The target is a DM2 domain-containing protein from Sphingomonas: MARTAEKSGKGETAAAEKKTKATAKPAAKATGSARGGITAPVTPSADLAEIVGKADLPRSEVVKKVWEYIKKHDLQDAKDRRQINGDDKLQKIFGKPSVSMFEMNKHLSAHLTAKKD

The starting binder is a nanobody: QVQLQESGGGLVQAGGSLRLSCAASGGSYNIELMGWFRQAPGKEREFVAASIWVVGSTYYADSVRGRFTISRDNAKNTVYLEMNSLKPEDTAVYYCAAVGVRITSGGGVIAEIFWGQGTQVTVSS

Predicted structure:
């Protein structure tokens, strides 16, 4: 898996979110349980909190904040854009100098605990 | 377990187009990222494209940027790879990969990488 990764242009994310407020009908059940990502907030470890903040937050927000951090600090490897070269903070999360974007999620998950009731 | 099923491969002439599909199934995992890799005979498996679902970003290997497009259909848990302007150098087995996430009963968060079985793309000159 040690291959060239590409980070060019920008994601084709067209964030055109003009939404009218819909009446929130309580999803009495099941429909919400199969959504992508974890619906309950997660608690970051102390090391991860240095990047994403100490507050509990949805896992999707953790991943988003980590990617914003990676882009801000230009941490994708110049030769293999799939690889993320950790700085001092991220290496504490990775446990090694570099991981692929596919491998990174495993390391992030090890630094998260789902909030229990 | 996540199961990944690729389809859409085949033989095409240079300059042609193909569309690959990969459907993910497996009820205990939520998919956060899907992508495509390829492996030509005698070469290492190489990254082609990725779609990071939680942030809506896409990434491409330099060799395919501008020719290939990755997209997704969240309702079907499916990712697509539109391959245009194909070259003989694109000949390879194309593999789908996905990162799935689940929560254990103890509150742990687990992420795993799952792989499809591959679909052959052959580009003749």
């Amino acid at each position: 898996m040690a291959r060239t990764a590409e980070k060019s242009g920008k994601g084709e994310t067209a964030a055109a979110e003009k939404k009218t407020k819909a009446t929130a009908k309580p999803a009495a059940k099941a429909t919400g349980s199969a959504r992508g990502g974890i619906t309950a907030p997660v608690t970051p470890s102390a090391d991860l909190a240095e990047i994403v903040g100490k507050a509990d937050l949805p896992r999707s927000e953790v991943v988003k904040k980590v990617w914003e951090y990676i882009k801000k600090h230009d941490l994708q490897d110049a030769k293999d854009r799939r690889q993320i070269n950790g700085d001092d903070k991220l290496q504490k999360i990775f446990g090694k100098p570099s991981v692929s974007m596919f491998e990174m999620n495993k390391h992030l998950s090890a630094h998260l605990t789902a909030k229990k009731d | 377990q996540v199961q990944l099923q690729e389809s859409g491969g085949g033989l095409v002439q240079a300059g042609g187009s193909l569309r690959l599909s990969c459907a993910a199934s497996g009820g205990s995992y939520n998919i956060e990222l899907m992508g495509w890799f390829r492996q030509a005979p005698g070469k290492e498996r190489e990254f082609v494209a990725a779609s990071i679902w939680v942030v809506g970003s896409t990434y491409y290997a330099d060799s395919v940027r501008g020719r290939f497009t990755i997209s997704r259909d969240n309702a079907k848990n499916t990712v697509y790879l539109e391959m245009n302007s194909l070259k003989p150098e694109d000949t390879a087995v194309y593999y789908c990969a996905a990162v799935g996430v689940r929560i254990t009963s103890g509150g742990g968060v687990i992420a795993e990488i799952f792989w499809g079985q591959g679909t052959q793309v052959t580009v003749s000159s």

The site combines helices and loops. Target Phe102, on a loop beside Met101, is surrounded by hydrophobic side chains from the binder's framework and all three CDRs. CDR2 lies against the target helix carrying Val63, Lys64 and Trp67, while CDR3 runs past target Asn105 to Ala114. Binder Glu32 forms a salt bridge with target Arg59.

All structures and binding effects here are computed, and none has been tested experimentally. Numbering is sequential along each chain, with no antibody scheme. Each mutant is built on and compared with the template, the best design so far.

## Y59F

Does Y59F reduce the binder's affinity? No, predicted affinity stays about the same. The pose shifts, but this CDR2 ring still rests against target Trp67, Gln76 and Met101, so the tyrosine hydroxyl appears dispensable. The template keeps Tyr59.

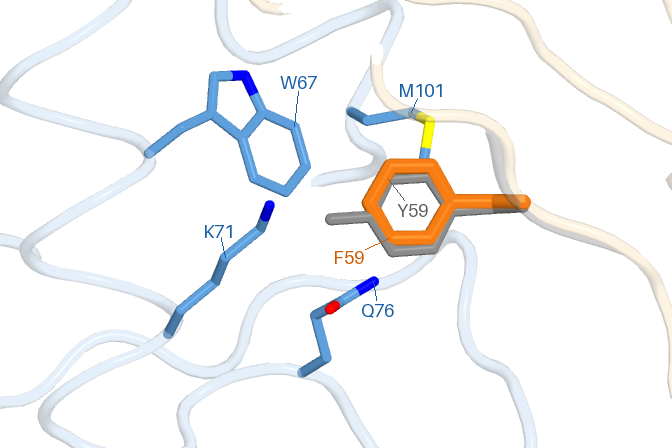
Y59F near target Trp67, Gln76 and Met101, with the old side chain in gray, the new one in orange and target residues in blue. The close-ups each come from a single predicted structure, whose polar contacts are dashed; some don't hold up in repeat predictions, and the text doesn't count them.

## S28T and V54A

What do S28T and V54A do to binding? Very little, by prediction. Binder position 28, in CDR1, has no steady contact as either residue, and the smaller Ala54 in CDR2 still reaches target Val63. Binder Glu32 gains a hydrogen bond to target Asn105, but the template stays.

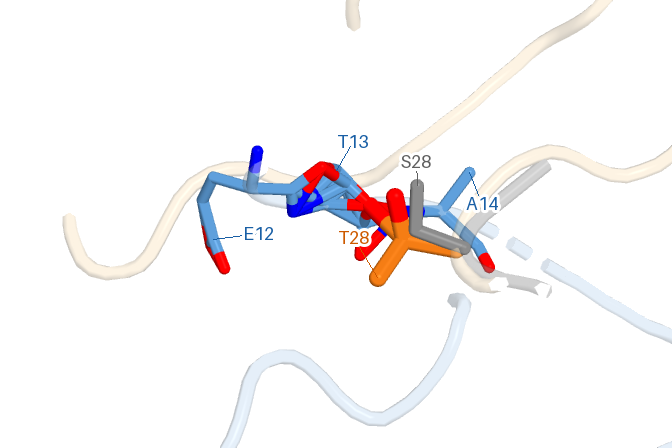
S28T with target Glu12, Thr13 and Ala14.

## L33P and V55W

Do L33P and V55W hurt binding? Yes, they are predicted to. Binder Leu33 sits against target Phe102 and binder Val55 against target Lys64, but the mutant cannot be placed reliably, so its contacts are unknown. Proline may distort CDR1, or tryptophan may crowd the helix. Both are dropped.

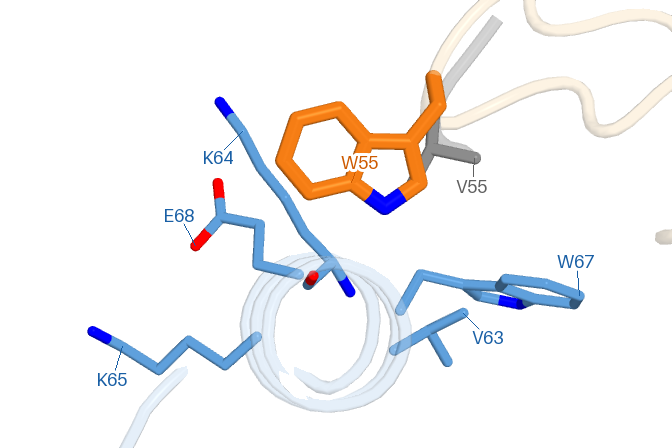
V55W laid onto the earlier pose, near target Lys64, Trp67 and Glu68.

## N30K

Is the N30K mutant a worse binder than the template? No, it is modeled as about equivalent. Asn30 in CDR1 has no steady partner, whereas lysine lies against target Ile38, and binder Ile103 now meets target Gly37. These added contacts bring no clear benefit, so Asn30 stays.

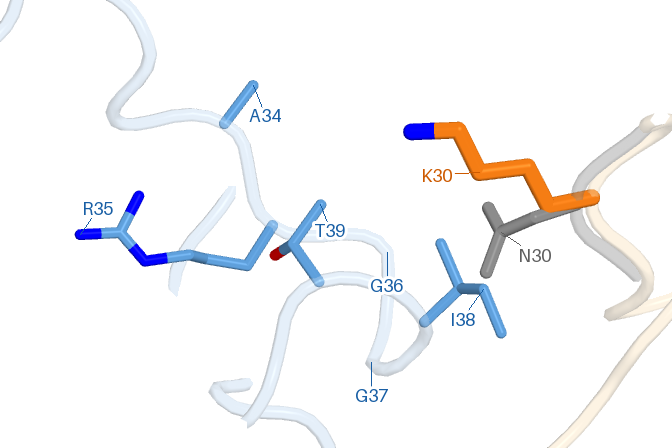
N30K beside the target stretch from Ala34 to Thr39.

## I103F and G107T

Do I103F and G107T favor binding or disfavor it? Neither, the prediction suggests. In CDR3, Phe103 trades target Ile38 for Val42 while staying on Ala114. Binder Thr107 keeps glycine's backbone hydrogen bond to target Ala114 and adds contact with target Thr113, but binder Val101 loses target Ile38. The gains and losses may cancel, and the template is unchanged.

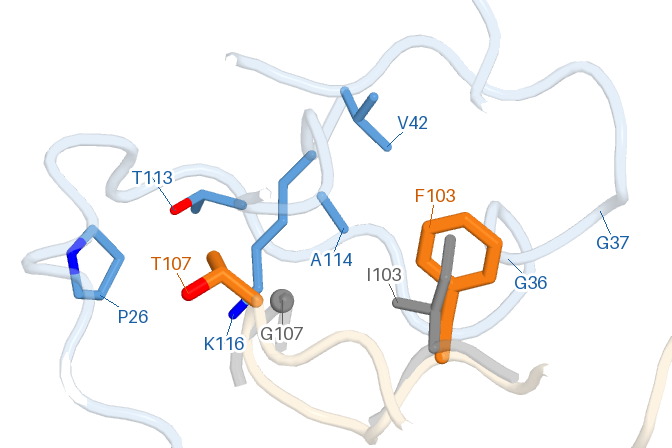
I103F and G107T with target Val42, Thr113 and Ala114.

## Y59T and V101A

Does the mutant with Y59T and V101A bind less or more tightly? Far more tightly, by prediction. Binder Thr59 gives up the ring's contact with target Trp67, keeps Met101, reaches Arg81 and forms a hydrogen bond to Gln76. In CDR3, Ala101 stays on target Arg59 but leaves Ile38. The pose shifts, and binder Glu32 gains a hydrogen bond to target Asn105.

A short polar side chain may suit the spot beside target Gln76 better than either ring, although the two substitutions cannot be credited separately. Both enter the template.

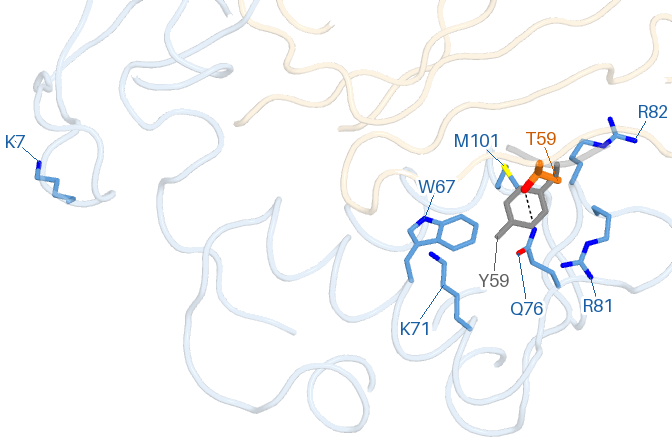
Y59T among target Trp67, Gln76, Arg81 and Met101.

## G107N

Does G107N lower affinity? No, the computed affinity is about level. Binder Asn107 preserves the backbone hydrogen bond to target Ala114 and adds contact with Ala114 and Lys116. Glycine, threonine and asparagine all make this bond, as expected of a main-chain interaction. Gly107 stays.

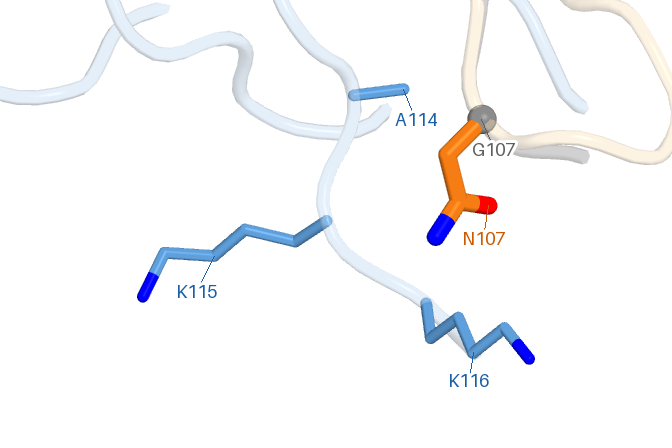
G107N beside target Ala114, Lys115 and Lys116.

## L33I and V54A

What follows from L33I and V54A? Predicted binding becomes stronger. Both positions keep the partners they have in the template: target Met101 and Phe102 for Ile33, and target Val63 and Lys64 for Ala54. As the pose shifts, the backbone of binder Ala111 gains a hydrogen bond to target Ser109.

The reshaped side chains may let the nanobody settle more closely. V54A brought no gain alongside S28T, but that was on another template, so the credit remains uncertain. Both are carried forward.

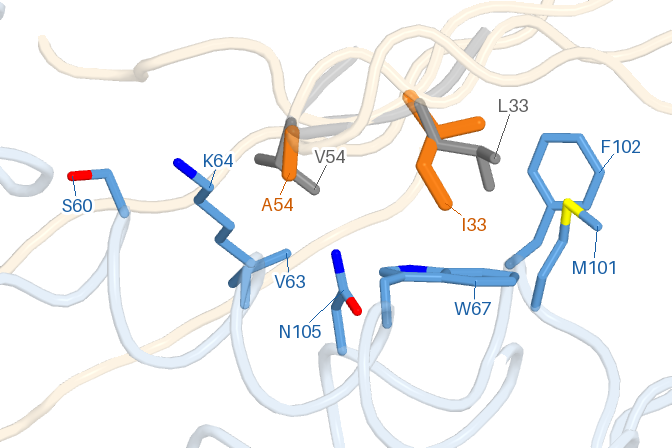
V54A and L33I with target Val63, Lys64, Met101 and Phe102.

## S28F and R102W

Do S28F and R102W harm binding? Yes, the mutant is predicted to bind less well. Binder Ser28 only grazes target Gly36, while Phe28 lies against target Ala34. Binder position 102, in CDR3, has no steady partner as arginine or tryptophan. The contacts do not explain the decline, and neither substitution is kept.

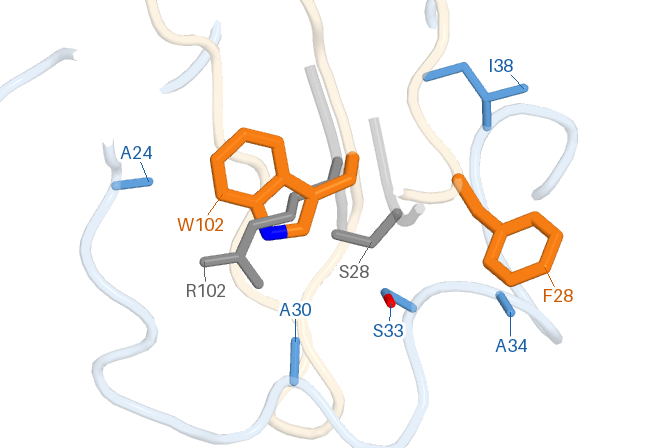
R102W and S28F with target Ser33, Ala34 and Ile38.

## S28T

Is the mutant with S28T alone worse than the template? No, the two are predicted to bind about equally. Threonine loses serine's faint touch on target Gly36, which apparently matters little. The template remains as it is.

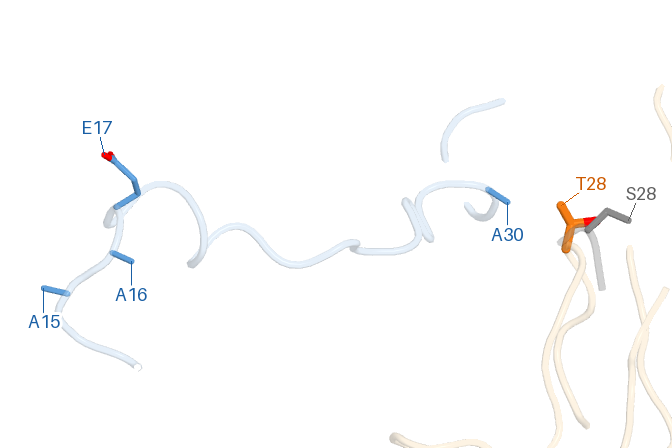
S28T with target Ala15, Ala16, Glu17 and Ala30.

## G108R

Does G108R favor or disfavor binding? The prediction is that it favors it. Neither glycine nor arginine at this CDR3 position has a steady target contact, but the pose shifts and binder Ser105 gains a backbone hydrogen bond with target Asp117. Replacing a flexible glycine may help indirectly by steadying the loop. Arg108 joins the template.

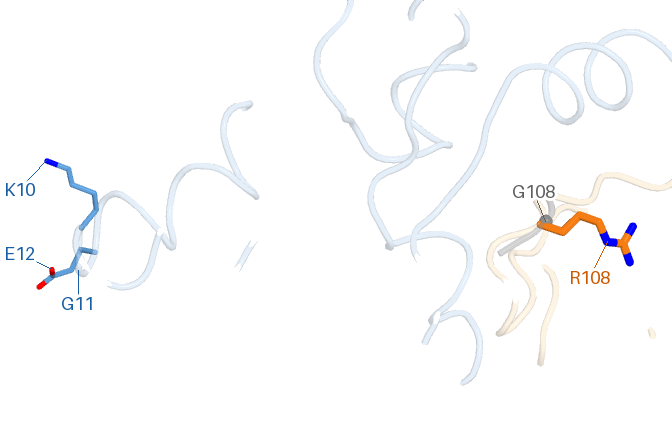
G108R with target Lys10, Gly11 and Glu12.

## S28T and W53F

With S28T and W53F, is binding looser or tighter? It is predicted to be tighter. Neither new side chain holds a steady target contact, nor did Trp53 in CDR2. A light touch from binder Ser28 to target Ala34 disappears, as does the new bond to target Asp117, so the contacts leave the gain unexplained. S28T alone was neutral on the previous template, which points tentatively to W53F. Both are kept.

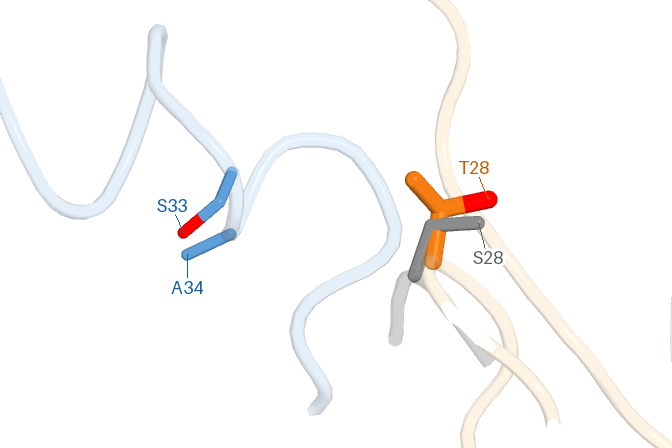
S28T near target Ser33 and Ala34.

## I33F and V55T

Do I33F and V55T reduce affinity? Yes, predicted affinity falls sharply. Binder Phe33 still meets target Met101 and Phe102, but Thr55 only brushes target Lys64, Trp67 and Lys71, where valine sat against Trp67. Binder Ala50 loses target Phe102 and binder Ala54 loses target Val63, though binder Glu32 gains packing against target Arg59. The larger ring may push CDR2 away, and polar threonine may suit Trp67 poorly. The template stands.

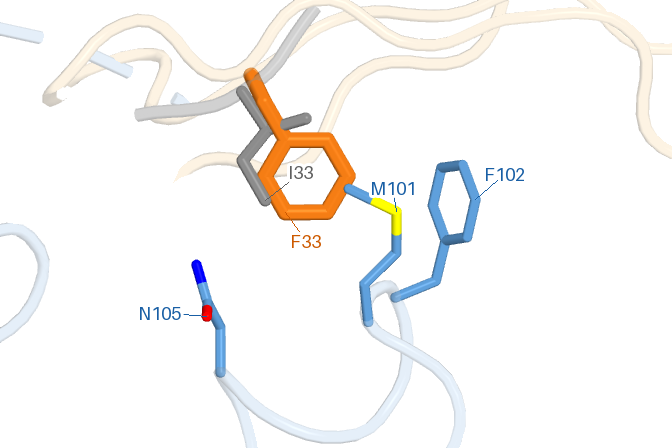
I33F beside target Met101, Phe102 and Asn105.

## A54S and A97M

How do A54S and A97M affect binding? It is predicted to weaken. Binder Ser54 keeps alanine's contacts with target Val63 and Lys64. In CDR3, Met97 presses against target Phe102, which alanine hardly reached, and binder Glu32 gains packing against target Arg59. Methionine may overfill the space around Phe102, or serine's hydroxyl may be ill suited to Val63. Neither is adopted.

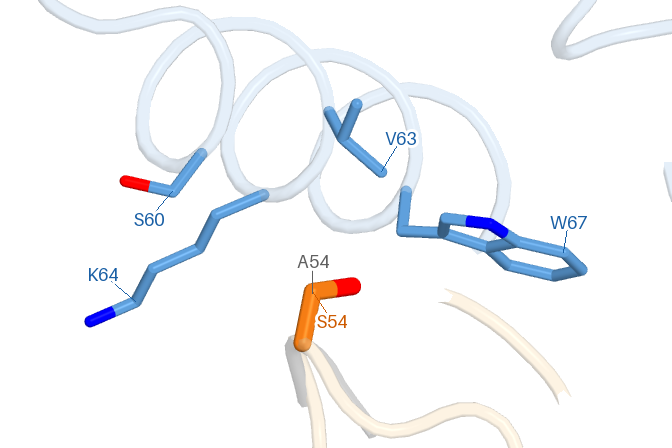
A54S near target Ser60, Val63, Lys64 and Trp67.

## I33F and V55I

Do I33F and V55I hurt binding? Yes, severely in the prediction. Binder Ile55 stays on target Trp67 and adds Lys71, and binder Phe33 keeps target Met101 and Phe102, yet binder Ala50 again loses Phe102. The large drop recurs with a nonpolar residue at 55, making Phe33 the likelier cause, though it is never tested alone. Both are discarded.

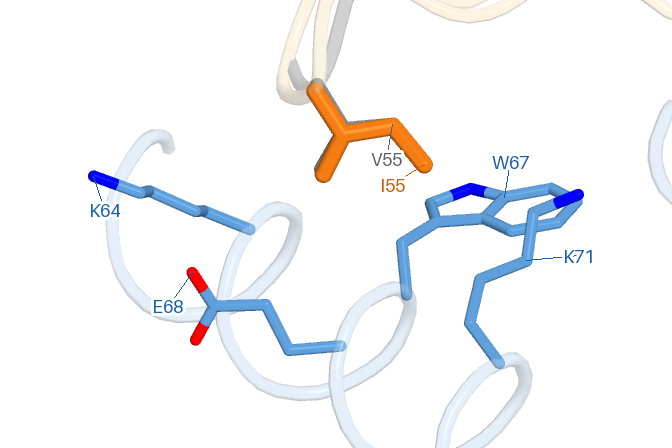
V55I near target Lys64, Trp67, Glu68 and Lys71.

## The final design

The best design carries S28T, L33I, W53F, V54A, Y59T, V101A and G108R. Its modeled interface is confident, and it is predicted to bind far better than the starting nanobody.

Its sequence is: QVQLQESGGGLVQAGGSLRLSCAASGGTYNIEIMGWFRQAPGKEREFVAASIFAVGSTTYADSVRGRFTISRDNAKNTVYLEMNSLKPEDTAVYYCAAVGARITSGGRVIAEIFWGQGTQVTVSS

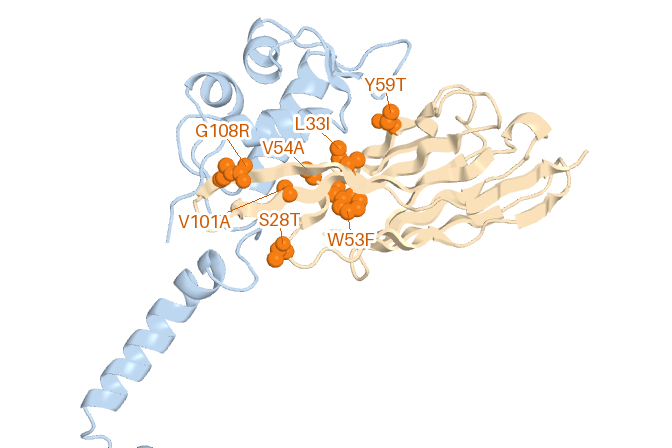
The final complex, with the target in pale blue, the binder in pale orange and side chains that differ from the start as orange spheres.

## What this target wants

The predictions favor a hydrophobic cradle for target Phe102, built from binder Ile33, Phe37, Phe47, Ala50, Val99 and Ile113. Along the target's Val63 to Trp67 helix, they favor aliphatic side chains at binder positions 52, 54 and 55. Small residues at binder 59 and 101, threonine and alanine, together give the largest predicted gain, although the hydrogen bond from Thr59 to target Gln76 is absent from the final model.

The final polar anchors include binder Glu32, paired with target Arg59 and Asn105, and the backbone bond from binder 107 to target Ala114, which tolerates several side chains. Binder Arg108 and probably Phe53 seem to help without steady contacts of their own.

The predictions argue against extra bulk around target Phe102, especially phenylalanine at binder 33. They also disfavor proline at 33 with tryptophan at 55, serine at 54 with methionine at 97, and phenylalanine at 28 with tryptophan at 102, each tested only as a pair. Added contacts at the edge of the site do little for predicted binding by themselves.